# Mutations at the interface of a minibinder and a cupin protein

The target was a cupin type-2 domain-containing protein from Pseudomonadota.

Target sequence: MARTRVVRNGEGAVVAPWRVKSSGDLSDGRFDLMVGEVPYRSGPPLHRHEDQEDTFYVLEGVLTVQGDDEIFEAGPGDFVTFPPGVAHTFDNLEPGQPPVRVLNIMTPGGYDRAIAAFNELGAQMADLAKAQAVGKRFKVEIVGPPIHEKLG

Starting binder sequence: MKKKYSLSEKELDQAFAQIFMKSAAYMIELDKAPKKDKKKRKELMGKIVKKFRESGLSDELALELIEYAKELGAKDKDKEVFDTLKELLKEE

Predicted complex (target, then binder):
């Protein structure tokens, strides 16, 4: 039987670097929701999701965001959504800025499990074929470097 | 038993995954680059080393992490890449 769930501030499983407030498993695959911090020049590679919409809401700080060829900033209260197939990434590019706090929502859910699978692979990521197999399983593809590598 | 690494295997795996993922695009590009193109390959390996330097780990721990990954993850054909990464890291 479905029930109301509450996950308090500071609670939720850690799937580094994210704190998972709601796993897709708990919503029958409808969404997952994670909170995280983006330290200076720590953004991930440019990537795309085959079937998921990737949404960010900025809680604190200024996030630099890339969608396809467009780069722009998002501040507290702004939201950015990347439809399936859009190459995207994000970063903290303001020198001296504390880590940017963001909320991430994936629809449908399952990205928390993708991150867990990459973390679990560990040193096996040195075998590129194994890393690519995880990407294929979760329908995520790396297509370019992080923003901070493009801007020098 | 002989302790080879200062960190546990779980800590090494977690650290490697976090750092190496940030260089994944360069690894993909390196895998596609012809072995004869030594300049391009060294350029890409330099970018990978940069991610290890930016990790906040000491040089000693970064070298330990690269050696760990070479021994436990890398295929034999790629071990020279990891040896080169260690050499580039030491060049600072």
């Amino acid at each position: 039987m479905a029930r109301t769930r509450v996950v308090r501030n500071g609670e939720g499983a850690v799937v580094a670097p994210w704190r998972v407030k709601s796993s897709g498993d708990l919503s029958d695959g409808r969404f997952d929701l994670m909170v995280g911090e983006v330290p200076y020049r720590s953004g991930p590679p440019l990537h795309r999701h085959e079937d998921q919409e990737d949404t960010f809401y900025v809680l604190e700080g200024v996030l630099t965001v890339q969608g396809d060829d467009e780069i722009f900033e998002a501040g507290p209260g702004d939201f950015v959504t990347f439809p399936p197939g859009v190459a995207h990434t994000f970063d903290n590019l303001e020198p001296g800025q504390p880590p940017v706090r963001v909320l991430n929502i994936m629809t449908p859910g399952g990205y928390d499990r993708a991150i867990a699978a990459f973390n679990e692979l560990g040193a096996q990521m040195a075998d590129l074929a194994k890393a690519q197999a995880v990407g294929k399983r979760f329908k995520v593809e790396i297509v370019g470097p992080p923003i901070h590598e493009k801007l020098g | 038993m002989k302790k080879k690494y200062s960190l546990s295997e779980k800590e090494l795996d977690q650290a490697f995954a976090q750092i190496f993922m940030k260089s994944a695009a360069y690894m993909i590009e390196l895998d596609k680059a012809p072995k004869k193109d030594k300049k391009k390959r060294k350029e890409l390996m330099g970018k990978i080393v940069k991610k290890f330097r930016e990790s906040g780990l000491s040089d000693e721990l970064a070298l330990e992490l690269i050696e760990y990954a070479k021994e436990l993850g890398a295929k034999d054909k790629d071990k020279e890449v990891f040896d080169t990464l260690k050499e580039l890291l030491k060049e600072e």

All structures and binding outcomes here were predicted by computer rather than measured, with designs judged by a model's score for the interface.

## The flanks and the central helix

The first design combined K50→I in binder helix 2 with K75→Y in a loop. K50 had lain near the like-charged target R41, and K75 had rested against target D127. By the score, the pair was far inferior to the starting design. No reliable complex emerged, so any benefit of removing the repulsion could not be separated from the cost of altering the loop.

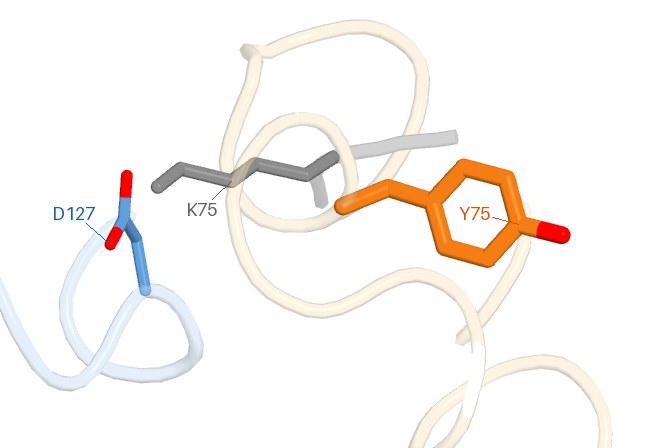
K75→Y beside target D127, with the old side chain in gray, the new one in orange and the target in blue. Each close-up shows one of several predicted models, with close polar atoms joined by dashes; the text goes by what most predictions agree on, which may be fewer bonds.

S6→T changed a loop residue with no stable target contact, while A17→M enlarged a helix 1 alanine that had grazed target F118, N119, G122 and M125. This design was inferior to the running best. M17 settled against target G122 and M125, but binder F20 lost target A126 and binder M21 lost target M125, suggesting that the longer side chain displaced its neighbours.

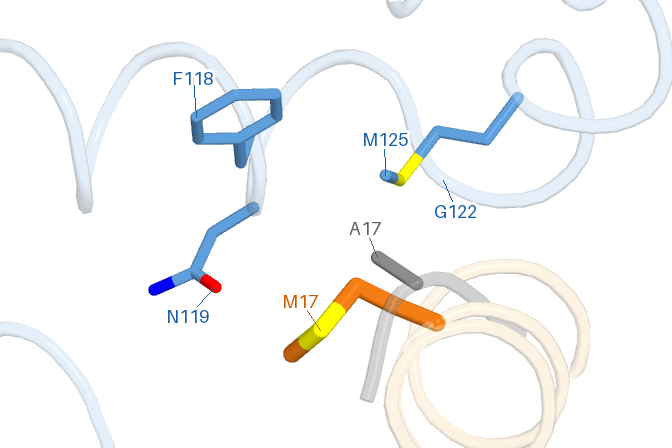
A17→M among target F118, N119, G122 and M125.

In helix 1, Q18→R was paired with M21→Y. Q18 had brushed target A16, P17 and N119, and M21 had lain against target F118 and M125. The score placed the design far below the running best, and its position on the target was uncertain. A rigid, polar-tipped ring may have fitted this hydrophobic patch less well than flexible methionine, although the arginine could also have been responsible.

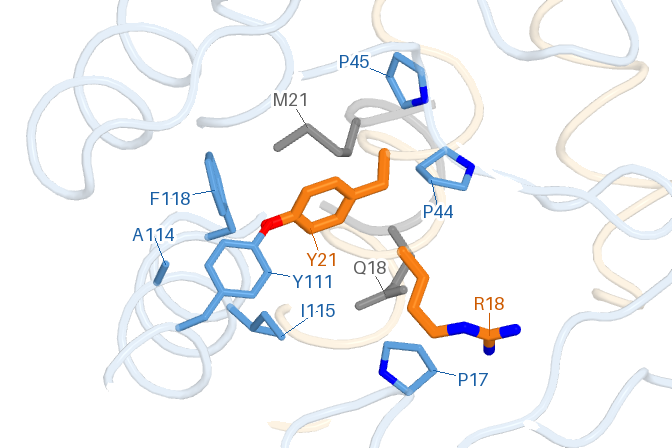
M21→Y and Q18→R, with target residues including P17, P45, I115 and F118.

The next design carried D13→E and Q18→H. D13 had touched target G122 and hydrogen-bonded to the backbone of target A123, whereas Q18 had made only glancing contacts. The result was far inferior by the score. No dependable binding mode was found; glutamate's extra methylene may have carried its carboxylate past the backbone partner.

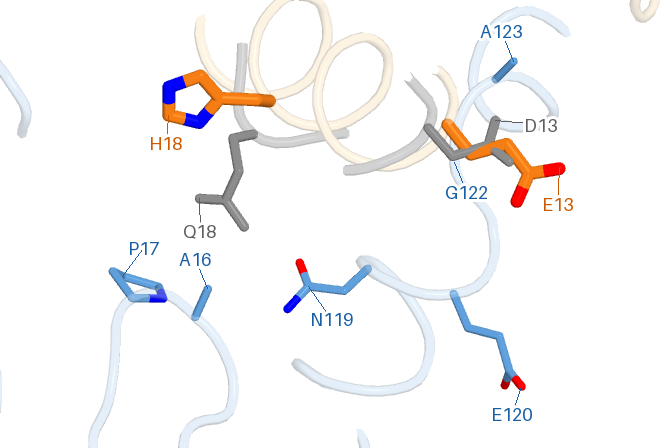
D13→E and Q18→H overlaid on the earlier design's pose, near target A16, P17, N119, G122 and A123.

A24→F and K75→R replaced residues that had contacted target I142 and D127, respectively. This combination proved far inferior to the running best. F24 reached target L128, A131, Q132 and I142, and R75 hydrogen-bonded to the backbone of target A126, but binder A25 and Y26 lost target G144 and P145. The binder may have shifted, though the contacts did not reveal which mutation was costly.

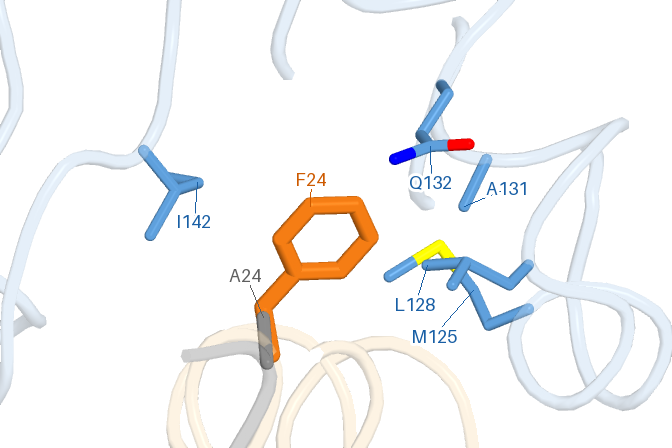
A24→F facing target M125, L128, A131, Q132 and I142.

A17→H put a ring at the lightly contacting alanine, and I28→M replaced a branched residue lying against target L128 and I142. The design scored as far inferior and could not be placed with confidence. Crowding at position 17 was a plausible cause, with the methionine's share unknown.

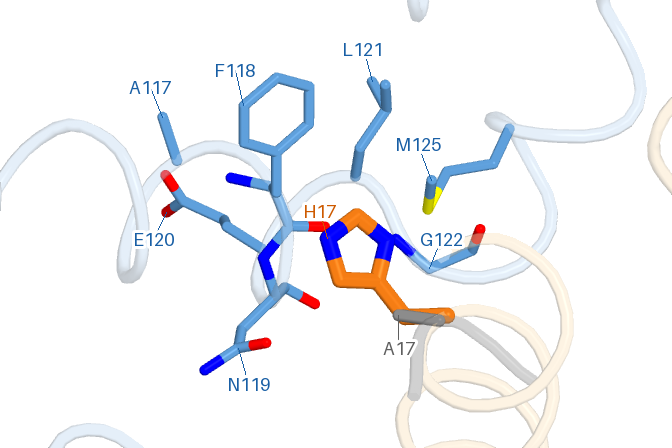
A17→H overlaid on the earlier design's pose, near target F118, N119, G122 and M125.

F16→Y added a hydroxyl to a ring seated on target A123, M125 and A126, while A17→L enlarged the adjacent alanine near target G122. Again the outcome was far inferior by the score, with no trustworthy complex. Either burying a polar group on a nonpolar surface or adding bulk beside the target helix could have explained it.

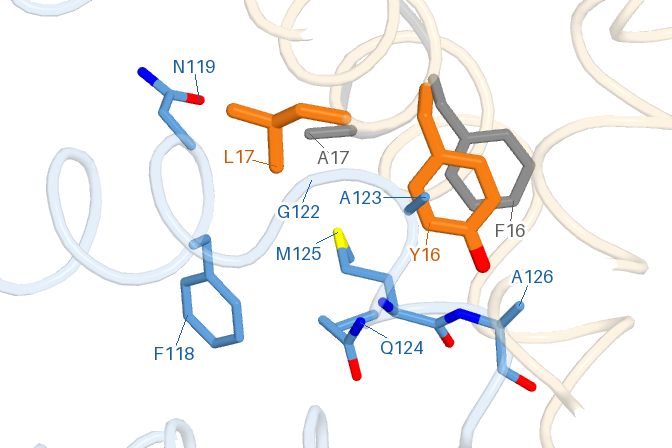
F16→Y and A17→L overlaid on the earlier design's pose, near target G122, A123, M125 and A126.

## Helices 2 and 3 and their surroundings

I28→L moved the branch point of the side chain touching target L128 and I142. Alongside it, E54→G removed a helix 2 glutamate that had formed a salt bridge with target R41 while lying near the like-charged target E149. The running best was far superior to this design, whose placement was unresolved. Glycine may have loosened the helix, or leucine may have fitted poorly.

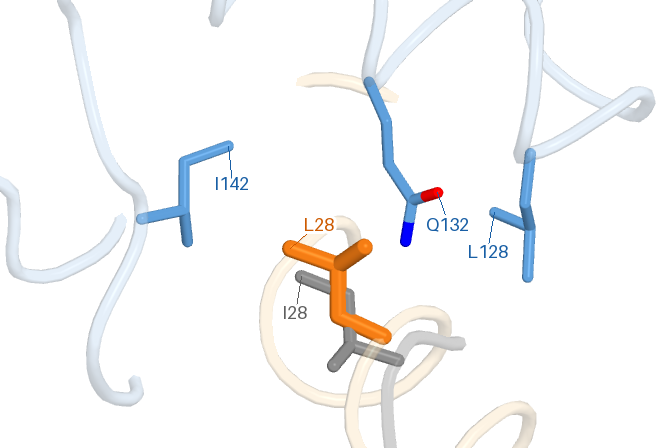
I28→L beside target L128, Q132 and I142.

K51→L was combined with A69→V in helix 3. K51 had hydrogen-bonded to target H148 and formed a salt bridge with target E149; A69 had only skimmed target A123 and A126. The score rated the pair far inferior. Without a reliable structure, the loss of lysine's polar contacts could not be distinguished from the effect of a bulkier, β-branched valine in a helix.

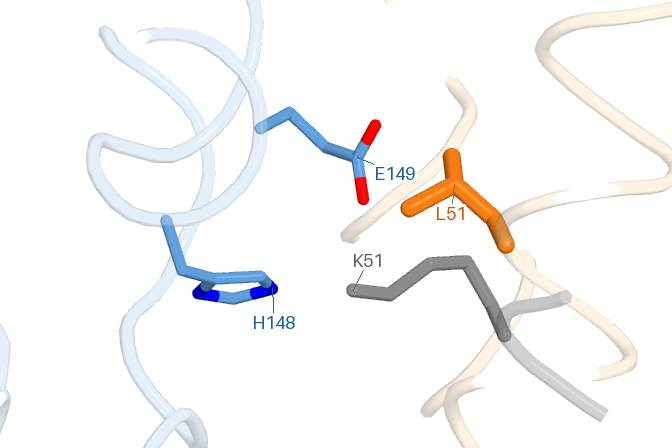
K51→L beside target H148 and E149.

The single mutation L72→R altered a helix 3 leucine that had no persistent contact with the target. It was superior by the score and was carried forward in the running best. R72 formed a hydrogen bond through its own backbone to target Q124. The side chain's effect was therefore probably indirect, perhaps because a polar residue suited this edge and let the helix settle closer.

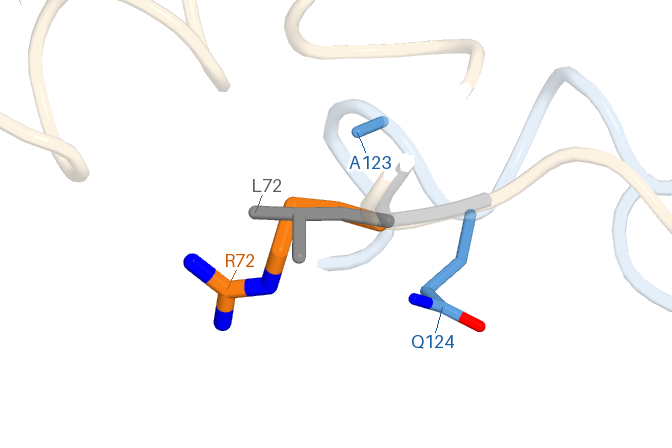
L72→R near target A123 and Q124.

## Helix 1 and the adjoining edges

K22→Q and D31→I removed charges from helix 1 residues that had touched target S42 and L128, respectively. Against the new running best, the design was inferior. Q22 hydrogen-bonded to the backbone of target S42 and G43, and I31 stayed on target L128, but binder M21 lost target M125. The lost packing may have outweighed the added bonds.

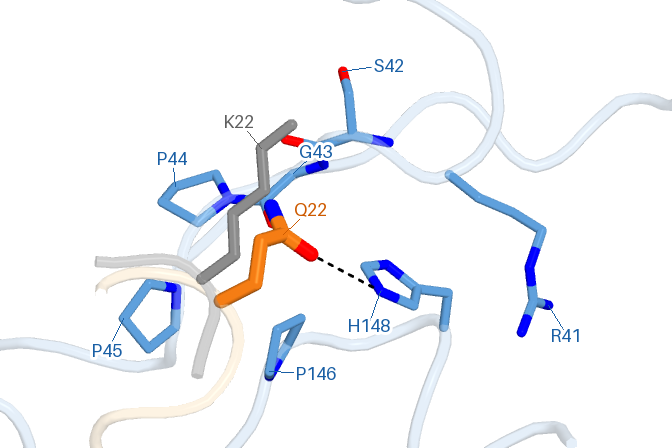
K22→Q with target residues including S42, G43, P44 and P146.

F16→Y was next paired with A74→I. F16 had rested on target A123, M125 and A126, the last of which the loop residue A74 had scarcely reached. This design was far inferior by the score and yielded no credible arrangement. A similar result with a different companion strengthened the suspicion that the hydroxyl was unwelcome, without isolating it.

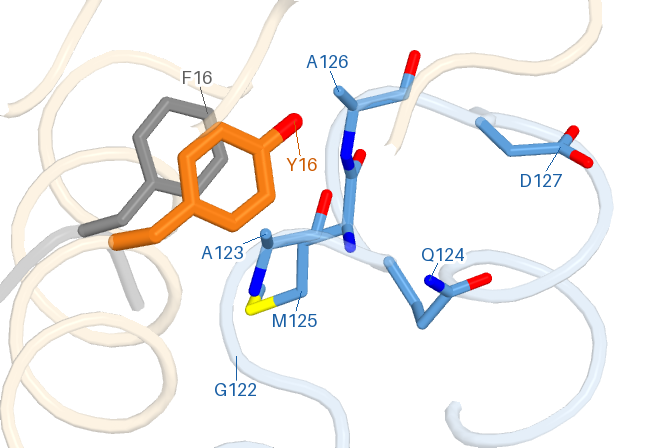
F16→Y overlaid on the earlier design's pose, along target G122 to D127.

M27→Q changed a residue in marginal contact with target L128, while K51→L removed the lysine bonded to target H148 and E149. The score found this design superior, and both mutations joined R72 in the running best. Q27 remained marginal, L51 lay against target P146 and E149, and binder I28 lost target I142. Nonpolar packing on the proline may have compensated for the salt bridge, although neither mutation was tested alone. The earlier loss with K51→L now pointed more toward A69→V.

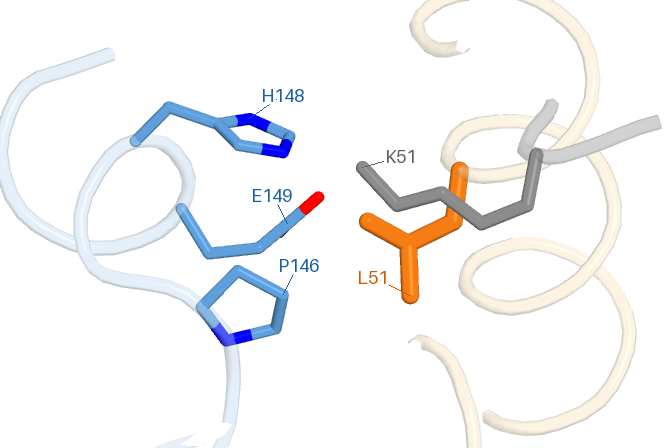
K51→L beside target P146, H148 and E149.

A17→N replaced the alanine near target G122 and M125, and R72→Q replaced the residue whose backbone had bonded to target Q124. The outcome was far inferior to the running best, with no well-defined complex. It fitted the idea of limited room at position 17, though losing the arginine may also have mattered.

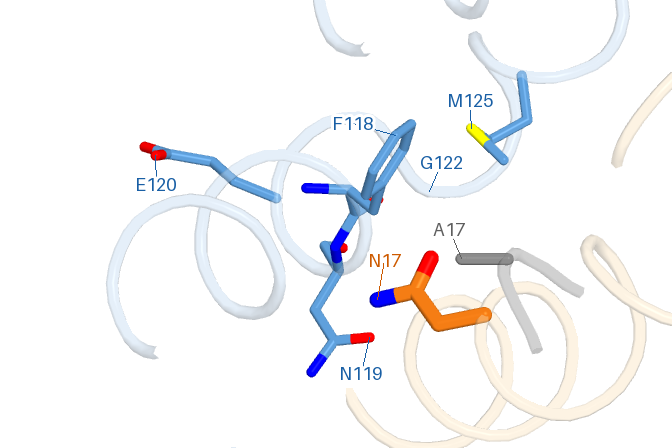
A17→N overlaid on the earlier design's pose, near target F118, N119, G122 and M125.

A24→Y enlarged the alanine on target I142, and E54→K reversed the charge of a glutamate that by then hydrogen-bonded to target H148, still close to target E149. The design was superior by the score, and both mutations were kept. Y24 spanned target L128, A131 and I142, while K54 lay against target E149 and L151 and hydrogen-bonded to their backbones. Binder K22 gained target G43 and P146, and binder S55 bonded to target H148, although contacts with target P45 and P145 were lost. Relief of charge repulsion and fuller hydrophobic packing may both have helped, but F24 had covered much the same patch in a far inferior design, so the ring alone could not be credited.

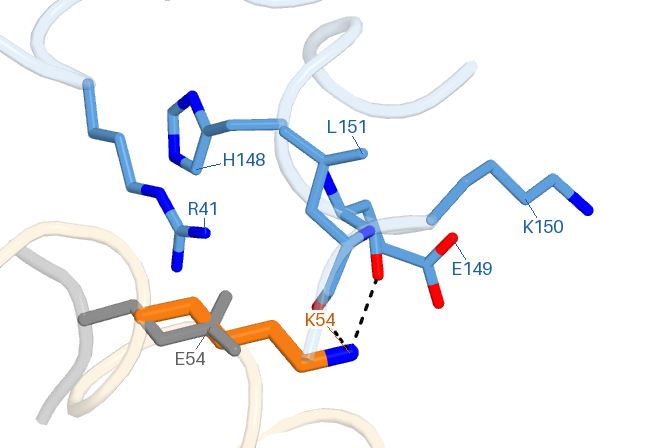
E54→K near target R41, H148, E149, K150 and L151.

## The interface as a whole

The best design carried A24→Y, M27→Q, K51→L, E54→K and L72→R. It was far superior to the start in predicted binding, and its interface was modelled with confidence.

Final binder sequence: MKKKYSLSEKELDQAFAQIFMKSYAYQIELDKAPKKDKKKRKELMGKIVKLFRKSGLSDELALELIEYAKERGAKDKDKEVFDTLKELLKEE

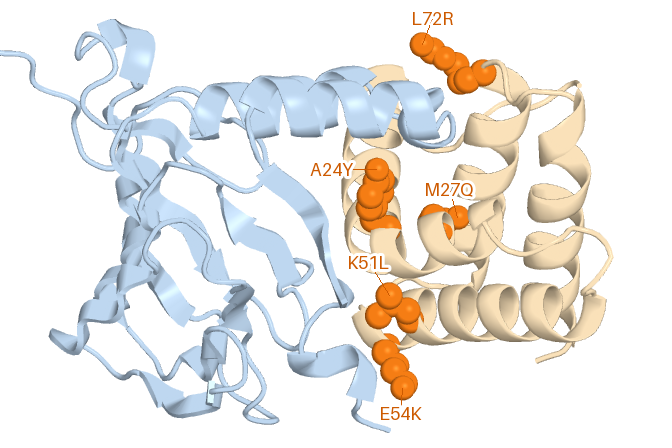
The final complex, with the target in pale blue, the binder in pale orange and side chains that differ from the start as orange spheres.

The predictions favored a hydrophobic face on binder helix 1, with F16, F20, M21, Y24 and I28 covering target F118, M125, A126, L128 and I142, and a short acidic side chain at position 13 bonding to the backbone of target A123. On helix 2 they favored nonpolar L51 beside target P146 and positive K54 beside target E149, which binder Y26 also hydrogen-bonded. Arginine at binder position 72, near target Q124, was the only gain traced to one mutation.

The changes to avoid were less certain, because all came in pairs. The predictions disfavored designs that enlarged binder A17, added a hydroxyl to F16, or replaced Q18, I28 or K75, as well as those that gained new contacts while pulling binder M21 away from target M125.